# Fitting a nanobody to a MarR family regulator

The surface this nanobody covers combines helices, strands and loops, and mixes prolines and other nonpolar residues with polar and charged ones. It belongs to a MarR family winged helix-turn-helix transcriptional regulator from Pseudomonadota.

Target sequence: MAEHIADPEADRTLTLAGDLRVALGAVIRRLRDQANPGDLTWSQKSVLSRIEREGPATISALARAEGVRPQSMGATVSGLETAGWLHGAPDPNDGRQTVLSLTPACVDMIRA

Starting nanobody: EVQLVESGGGLVQAGGSLRLSCVASGITSLSDYNAWYRQPPGNERDWVATIYRSNTYYADSVKGRFTVSRDNAKNTLYLQMNSLEPEDTATYYCWDYRYSIWGQGTLVTVSS

Backbone model:
């Protein structure tokens, strides 16, 4: 962490590598978005895949598992619900939380 | 071959109750992930309820009035519908996650 403060050339190399990684990521996302059905983002696909493997899950559990804040997961899930890939219901163990499940259309899409 | 057959639909007055059944054949048991959907006349199929292992989940419009259950010994999924309203009028379908199959549907008509 603090061990790298004395090497300006290593800092420049790390910055350049980071910029390149970001640029490559953006290109990969655009290519993948073109090929993906329904314009699904990487985050949306990751969520669908997790629910498929592990079953219905709360927004809070999904956010923790995906390493994002609940607000960000809420937006991702909202897009999936609007598109017809997920539907939500109150969690029977905590009615303040929403549990997300795959729709049959989503299951058909994933297995196609 | 795997088939799902819904039954128990019919004409009922508002405030009444019906119990729908969905019998599976061609498999040893239903999967642990089943759902009920309904299609109101002239509309798209809407999610009603899901049962996943021992957990049940309901759409807001039916919560507190409908109960989904499963009897694995009979390979049968049930939907108990109480306090029926005219807006509950629809063809009701059952669905099984593992095979991603639908039944033929059973019509429920709720008169005012």
């Amino acid at each position: 962490m603090a061990e790298h403060i004395a090497d300006p050339e290593a800092d420049r190399t790390l910055t350049l590598a980071g910029d390149l990684r970001v640029a490559l990521g953006a290109v990969i996302r655009r290519l993948r978005d073109q090929a993906n059905p329904g314009d699904l983002t990487w985050s949306q696909k990751s969520v669908l895949s997790r629910i498929e493997r592990e079953g219905p899950a709360t927004i809070s559990a999904l956010a923790r598992a995906e390493g994002v804040r609940p607000q960000s997961m809420g937006a991702t899930v909202s897009g999936l619900e609007t598109a017809g890939w997920l539907h939500g219901a109150p969690d029977p163990n905590d009615g303040r939380q929403t549990v997300l499940s795959l729709t049959p259309a989503c299951v058909d899409m994933i297995r196609a | 071959e795997v088939q799902l057959v819904e039954s128990g639909g019919g004409l009922v007055q508002a405030g009444g109750s019906l119990r729908l059944s969905c019998v599976a054949s061609g498999i040893t048991s239903l999967s642990d992930y089943n759902a009920w959907y309904r299609q109101p006349p002239g509309n798209e199929r809407d999610w009603v309820a899901t049962i996943y292992r021992s957990n049940t989940y309901y759409a807001d419009s039916v919560k507190g009035r409908f109960t989904v259950s499963r009897d694995n010994a009979k390979n049968t999924l049930y939907l108990q519908m109480n306090s029926l309203e005219p807006e509950d009028t629809a063809t009701y379908y059952c669905w099984d996650y593992r095979y991603s199959i639908w039944g033929q549907g059973t019509l429920v008509t709720v008169s005012s």

All structures and binding effects here are computed predictions, not laboratory measurements. Each variant is built on the best design so far, called the template, and compared with it. Numbering runs sequentially along each chain rather than by an antibody scheme; CDR1, CDR2 and CDR3 are the binder's variable loops.

## 1. Tyr33Leu + Tyr52Leu

Binder Tyr33, in CDR1, touches target Pro56 and hydrogen bonds to the target's Leu102 backbone, while binder Tyr52, in CDR2, covers target Gly55 and Pro56. Can leucines stand in for both?

The pair is predicted to be severely damaging, and no reliable binding arrangement emerges. Flat rings may suit the proline better than branched chains, though neither replacement can be blamed alone.

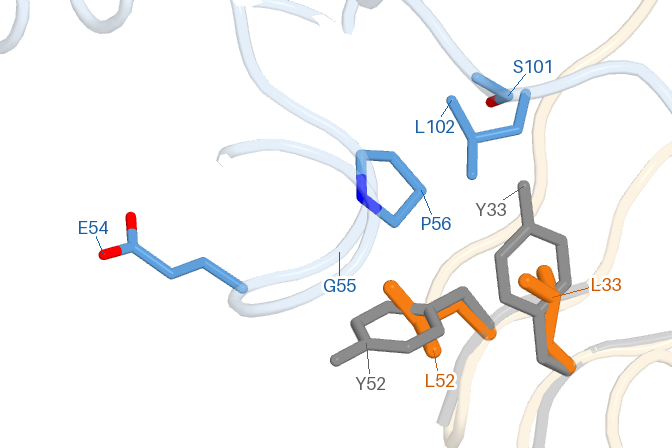
Tyr33Leu + Tyr52Leu overlaid on the earlier pose, with old side chains gray, new ones orange, and target Gly55, Pro56 and Leu102 blue. Here and below, any dashes link polar atoms that lie close in one sampled model; only those that persist from model to model count as bonds in the text.

## 2. Tyr57Leu + Tyr99Thr

In the binder's CDR2, Tyr57 rests against target Pro56, Pro92 and Val99; in its CDR3, Tyr99 only grazes target Arg111. What happens when they become leucine and threonine?

This variant is predicted to be advantageous and becomes the template. Leu57 keeps target Pro92 and Val99 but gives up Pro56, and Thr99 still only brushes Arg111. An aliphatic chain apparently suffices on this nonpolar patch, but either replacement could supply the gain.

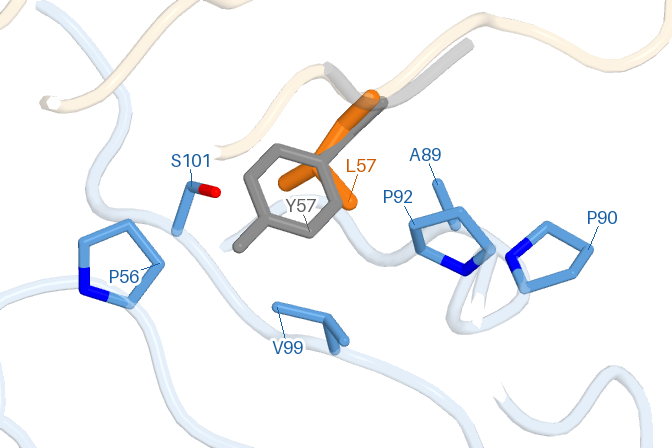
Tyr57Leu beside target Pro56, Pro92 and Val99.

## 3. Trp95Met

Binder Trp95, in CDR3, lies against Pro104 and Val107 on a target helix. Will methionine, also hydrophobic, serve as well?

Methionine is predicted to be highly damaging, and the binder can no longer be placed with confidence. A thin, flexible chain probably cannot reproduce tryptophan's broad, rigid face.

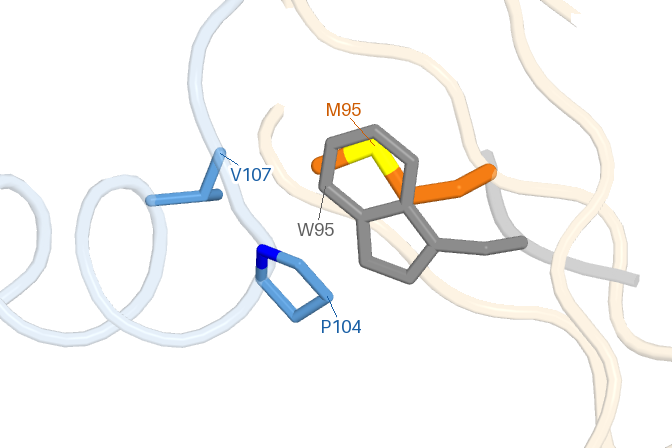
Trp95Met with target Pro104 and Val107.

## 4. Ser100Arg

Ser100, in the binder's CDR3, hydrogen bonds to target Asp108. How does a positively charged arginine fare opposite that acid?

It is predicted to be severely damaging, leaving no dependable model of the complex. Opposite charges need suitable geometry to pair, and arginine may be too long for a gap that serine already spans.

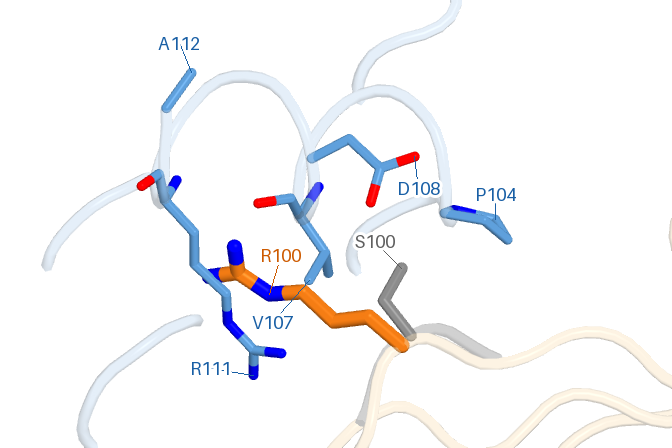
Ser100Arg overlaid on the earlier pose, near target Val107, Asp108 and Arg111.

## 5. Tyr52Phe

In this template, binder Tyr52 covers target Gly55 and Pro56 and also hydrogen bonds to the target's Glu54 backbone. What does removing its hydroxyl do?

The replacement is predicted to be damaging. Phe52 keeps the packing without the hydrogen bond, while binder Leu57 gains target Ala89 and binder Tyr97 gains target Leu102. The lost bond may account for the cost, at least in this template.

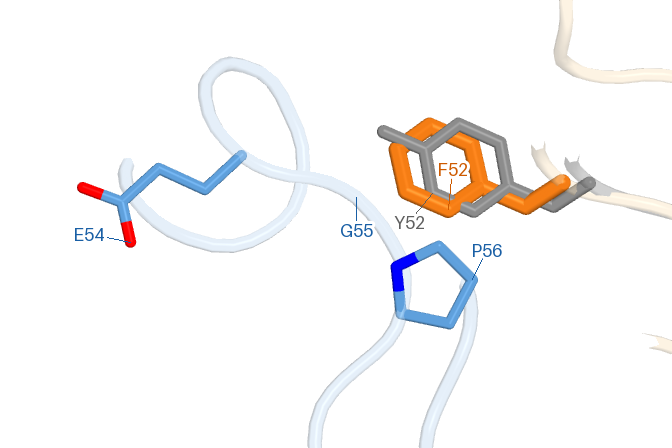
Tyr52Phe beside target Glu54, Gly55 and Pro56.

## 6. Tyr52Ser + Ser100Asn

Binder Tyr52 engages the target loop from Glu54 to Pro56, and binder Ser100 bonds to target Asp108. What if the first shrinks to serine and the second grows to asparagine?

Together they are predicted to be damaging. Ser52 retains only Pro56, whereas Asn100 keeps the Asp108 bond and adds target Val107; binder Tyr97 also reaches target Leu102. Reduced loop coverage is a plausible cause, although the effects are not separated.

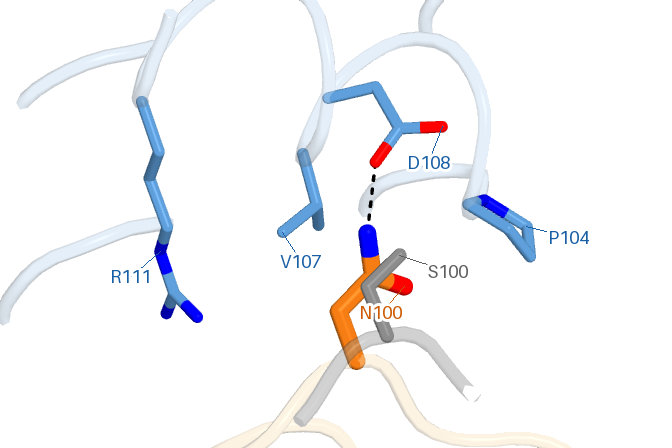
Ser100Asn with target Pro104, Val107, Asp108 and Arg111.

## 7. Tyr97Phe

Binder Tyr97, in CDR3, hydrogen bonds to the backbone of target Glu52, touches target Val107, and shares a backbone hydrogen bond with target Arg111. What does removing this hydroxyl do?

Phenylalanine is predicted to be advantageous and joins the template. It nestles against target Glu52, Leu102 and Val107, preserving the Arg111 bond. The largely nonpolar surroundings may favor a plain ring, since a hydroxyl's bond does not always repay the cost of shedding water.

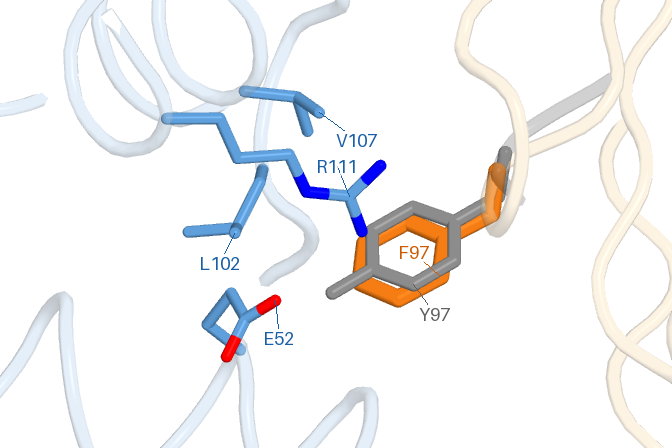
Tyr97Phe among target Glu52, Leu102, Val107 and Arg111.

## 8. Tyr52Asn

Binder Tyr52 bonds to the target's Glu54 backbone while lying over Gly55 and Pro56. Can asparagine, another hydrogen bond donor, take its place?

The variant is predicted to be strongly damaging. Asn52 touches only Pro56, suggesting that its short side chain can neither cover the loop nor reach the same backbone partner.

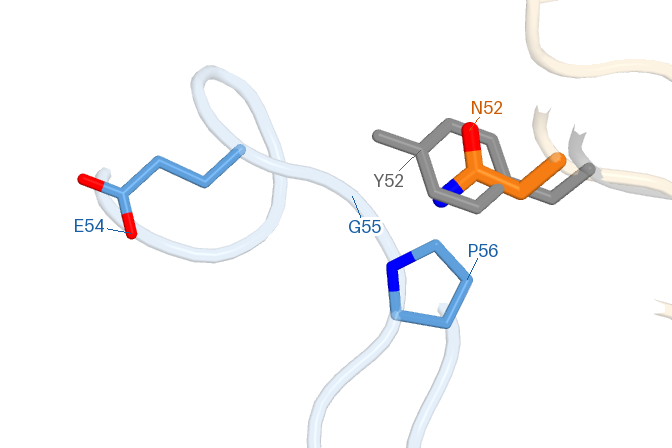
Tyr52Asn beside target Glu54, Gly55 and Pro56.

## 9. Trp95Met

Binder Trp95 still rests on target Pro104 and Val107. How does methionine fare now that the template carries Phe97?

Again it is predicted to be highly damaging, with no trustworthy placement of the binder. The same result in both templates suggests that the large ring matters, whether for touching the helix or supporting CDR3.

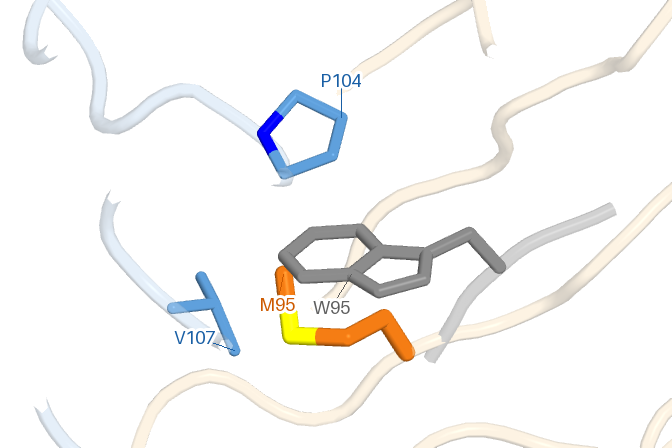
Trp95Met near target Pro104 and Val107.

## 10. Tyr52Phe

Binder Tyr52 retains its bond to the target's Glu54 backbone and its contact with Gly55 and Pro56. What does losing the hydroxyl mean in the template with Phe97?

This time it is predicted to be tolerated, leaving the design about level, and the template keeps tyrosine. Phe52 again preserves the packing and loses the bond. The hydroxyl's value seems to depend on context, which these local contacts do not explain.

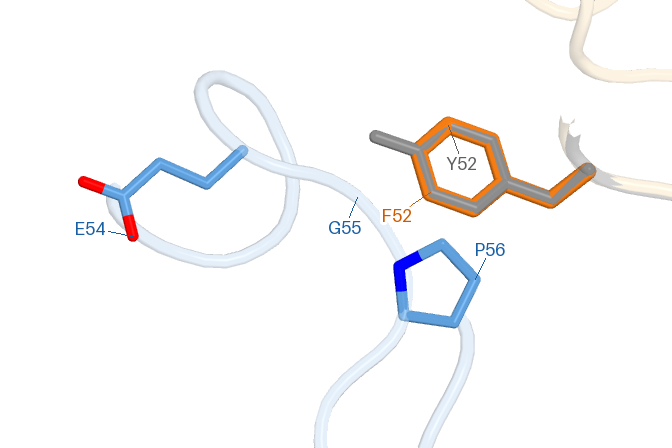
Tyr52Phe with target Glu54, Gly55 and Pro56.

## 11. Phe97Arg + Thr99Tyr

Binder Phe97 sits against target Glu52, Leu102 and Val107, with a backbone bond to target Arg111, which binder Thr99 scarcely reaches. What follows from introducing arginine at 97 and restoring tyrosine at 99?

The combination is predicted to be severely damaging, and the binder's position becomes uncertain. Burying a charge beside leucine and valine could be costly, but losing Thr99 may also contribute.

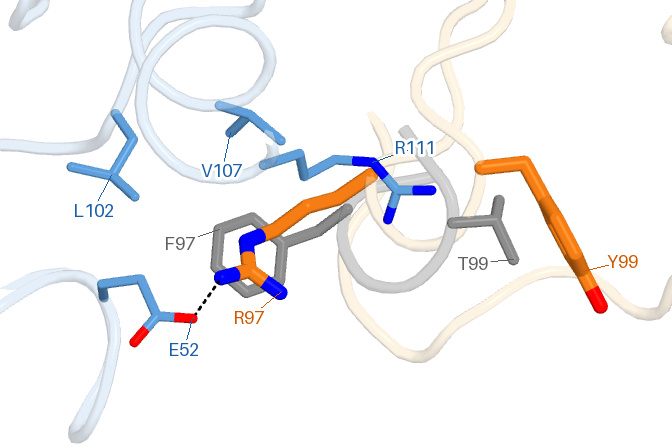
Phe97Arg + Thr99Tyr near target Glu52, Leu102, Val107 and Arg111.

## 12. Tyr52Gln

Glutamine reaches farther than asparagine. Can it reproduce the contacts of binder Tyr52 with target Glu54, Gly55 and Pro56?

This replacement is predicted to be strongly damaging. Gln52 keeps only Pro56, and the hydrogen bond to target His87 passes from Tyr37 to Trp47 in the binder's framework. Extra reach apparently does not compensate for a missing ring.

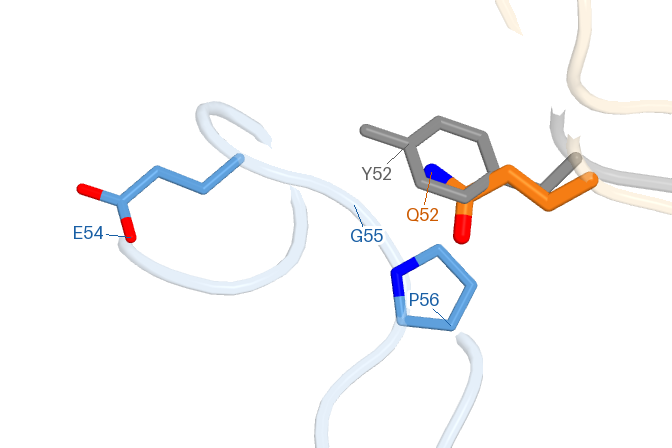
Tyr52Gln beside target Glu54, Gly55 and Pro56.

## 13. Tyr33Val + Thr99Val

Binder Tyr33 leans on target Pro56, while binder Thr99 skims target Arg111. How does valine suit both positions?

The variant is predicted to be highly damaging and yields no convincing bound arrangement. Valine at 33 may be too short to cover the proline, but the replacement at 99 could matter just as much.

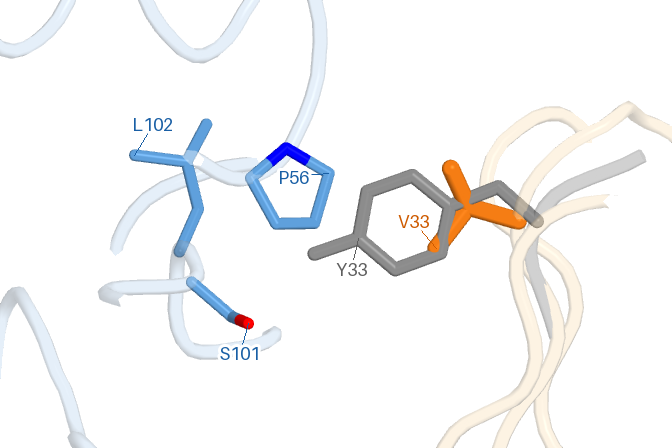
Tyr33Val overlaid on the earlier pose, with target Pro56, Ser101 and Leu102.

## 14. Tyr33Trp + Tyr52Pro

Binder Tyr33 and Tyr52 share target Pro56, and Tyr52 also engages target Glu54 and Gly55. What comes of a larger ring at 33 and proline at 52?

These replacements are predicted to be severely damaging. Trp33 spreads across target Pro56, Ser101 and Leu102, and binder Asn55 reaches target Pro92, but Pro52 holds only Pro56. Lost loop contacts or a strained CDR2 may outweigh the additions; tryptophan's own effect remains unknown.

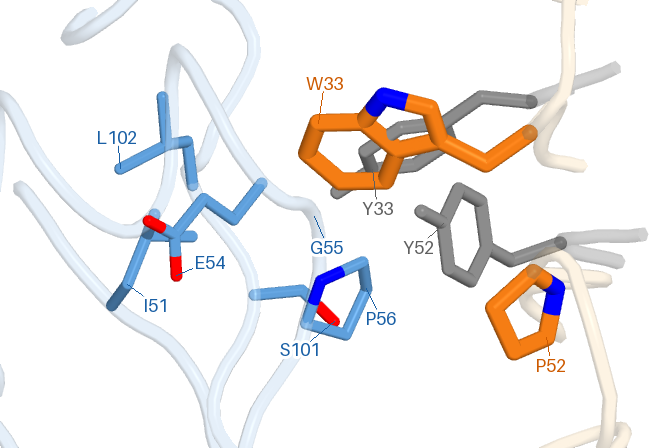
Tyr33Trp + Tyr52Pro among target Glu54, Gly55, Pro56, Ser101 and Leu102.

## 15. Leu57Pro

In the current template, binder Leu57 contacts Ala89 and Val99 on the target's strands. Does the more compact proline fit here?

Proline is predicted to be strongly damaging. It makes only glancing contact with target Ala89, Pro90 and Pro92. It probably lacks leucine's reach and may also distort the binder's backbone.

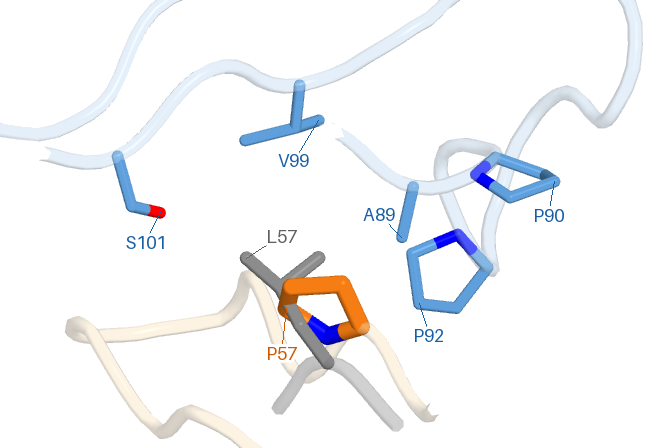
Leu57Pro near target Ala89, Pro90, Pro92 and Val99.

## 16. Thr50Gln

Thr50, in the binder's CDR2, hardly reaches target His87. What does the longer glutamine do there?

It is predicted to be advantageous and is carried into the template. Gln50 hydrogen bonds to target His87 and Ser101. Binder Trp47 takes over from binder Tyr37 in bonding to His87, and binder Leu57 regains target Pro92. The longer amide likely satisfies polar groups that threonine leaves out of reach.

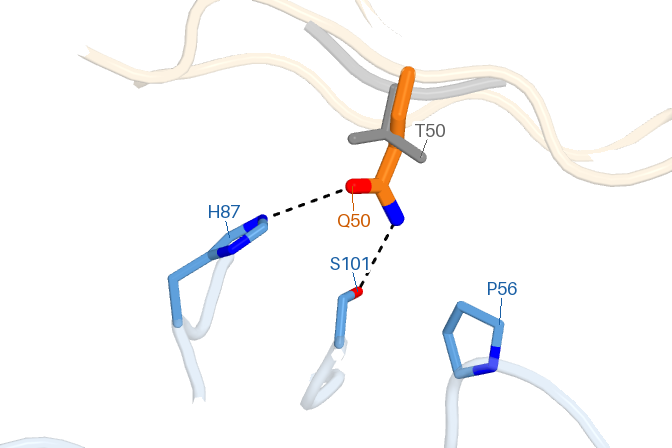
Thr50Gln with target Pro56, His87 and Ser101.

## 17. Tyr33Glu + Phe97Trp

Binder Tyr33 touches target Pro56, while binder Phe97 meets target Glu52, Leu102 and Val107 and has a backbone bond to Arg111. How does the interface respond to an acid at 33 and a bigger ring at 97?

The pair is predicted to be highly damaging, and the binder shifts on the target. Glu33 bonds to target His87 and Ser101, Trp97 lies against His87, and binder Trp47 loses its His87 bond. Either replacement might drive this apparently poorer arrangement.

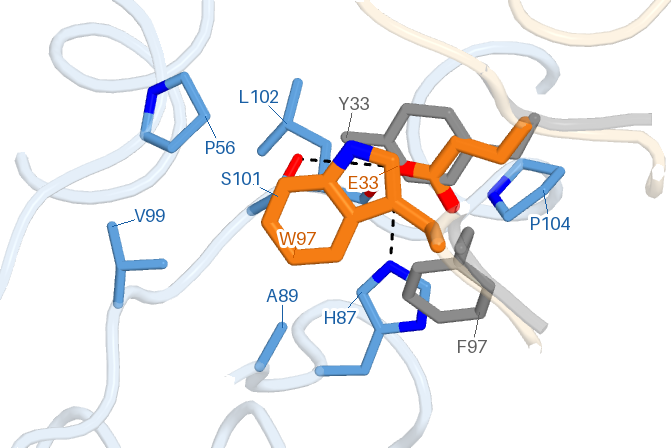
Tyr33Glu + Phe97Trp, with the old binder overlaid on the new pose, near target Pro56, His87, Ser101 and Leu102.

## 18. Thr99Val

Binder Thr99 has only marginal contact with target Arg111. Does exchanging its hydroxyl for a methyl group make a difference?

Valine is predicted to be severely damaging. It grazes Arg111 just as threonine does, so the contacts do not explain the result. The hydroxyl might help shape CDR3 or keep it favorably hydrated.

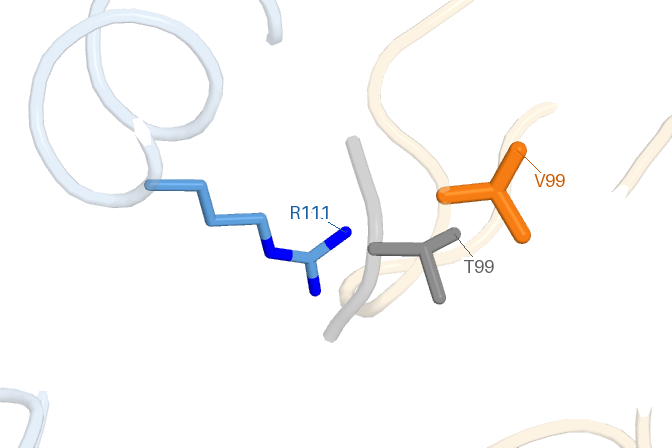
Thr99Val beside target Arg111, with the old binder overlaid on the new pose.

## 19. Gln50Met

Binder Gln50 hydrogen bonds to target His87 and Ser101. How does methionine, similar in length but nonpolar, compare?

The replacement is predicted to be strongly damaging. Met50 loses those bonds and merely brushes target Pro56 and Ser101, while binder Trp47 loses its His87 bond. Binder Tyr33 trades target Pro56 for Ser101 and a bond to the Leu102 backbone, and binder Leu57 gains target Ala89. Glutamine's polar tip therefore seems to matter beyond its length.

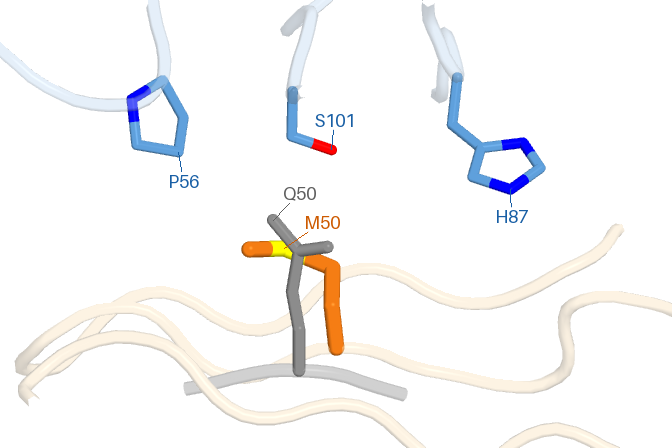
Gln50Met with target Pro56, His87 and Ser101.

## What this target wants from a binder

The best design carries Thr50Gln + Tyr57Leu + Tyr97Phe + Tyr99Thr. It is predicted to be far better than the starting nanobody, and its interface is modelled with confidence.

Final sequence: EVQLVESGGGLVQAGGSLRLSCVASGITSLSDYNAWYRQPPGNERDWVAQIYRSNTLYADSVKGRFTVSRDNAKNTLYLQMNSLEPEDTATYYCWDFRTSIWGQGTLVTVSS

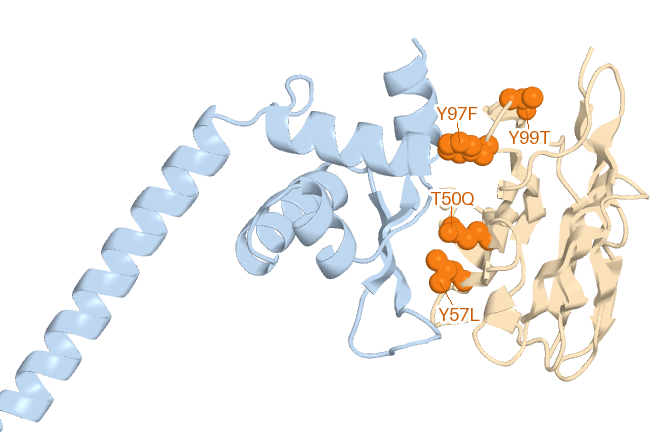
The whole final complex, with the target pale blue, the binder pale orange, and side chains that differ from the start as orange spheres.

The predictions favor aromatic rings over much of the target's nonpolar surface. Binder Tyr33 and Tyr52 cover the loop around target Pro56, although position 33 is never varied alone. Binder Trp95 lies on target Pro104 and Val107, and binder Phe97 suits the patch around target Leu102 better than tyrosine does. Leucine at binder position 57 is enough to cover target Pro92 and Val99.

Polar sites favor partners of the appropriate length: binder Gln50 for target His87 and Ser101, and binder Ser100 for target Asp108. Binder Phe97 and Arg98 add backbone hydrogen bonds with target Arg111. The unchanged framework also takes part, with binder Trp47 on target His87 and Ala89, and binder Tyr37 and Trp102 on target Pro104.

On the binder, the predictions argue against nonaromatic residues at 52, methionine at 50 or 95, proline at 57 and arginine at 100. They also favor threonine over valine at 99, so even a residue that hardly meets the target deserves care.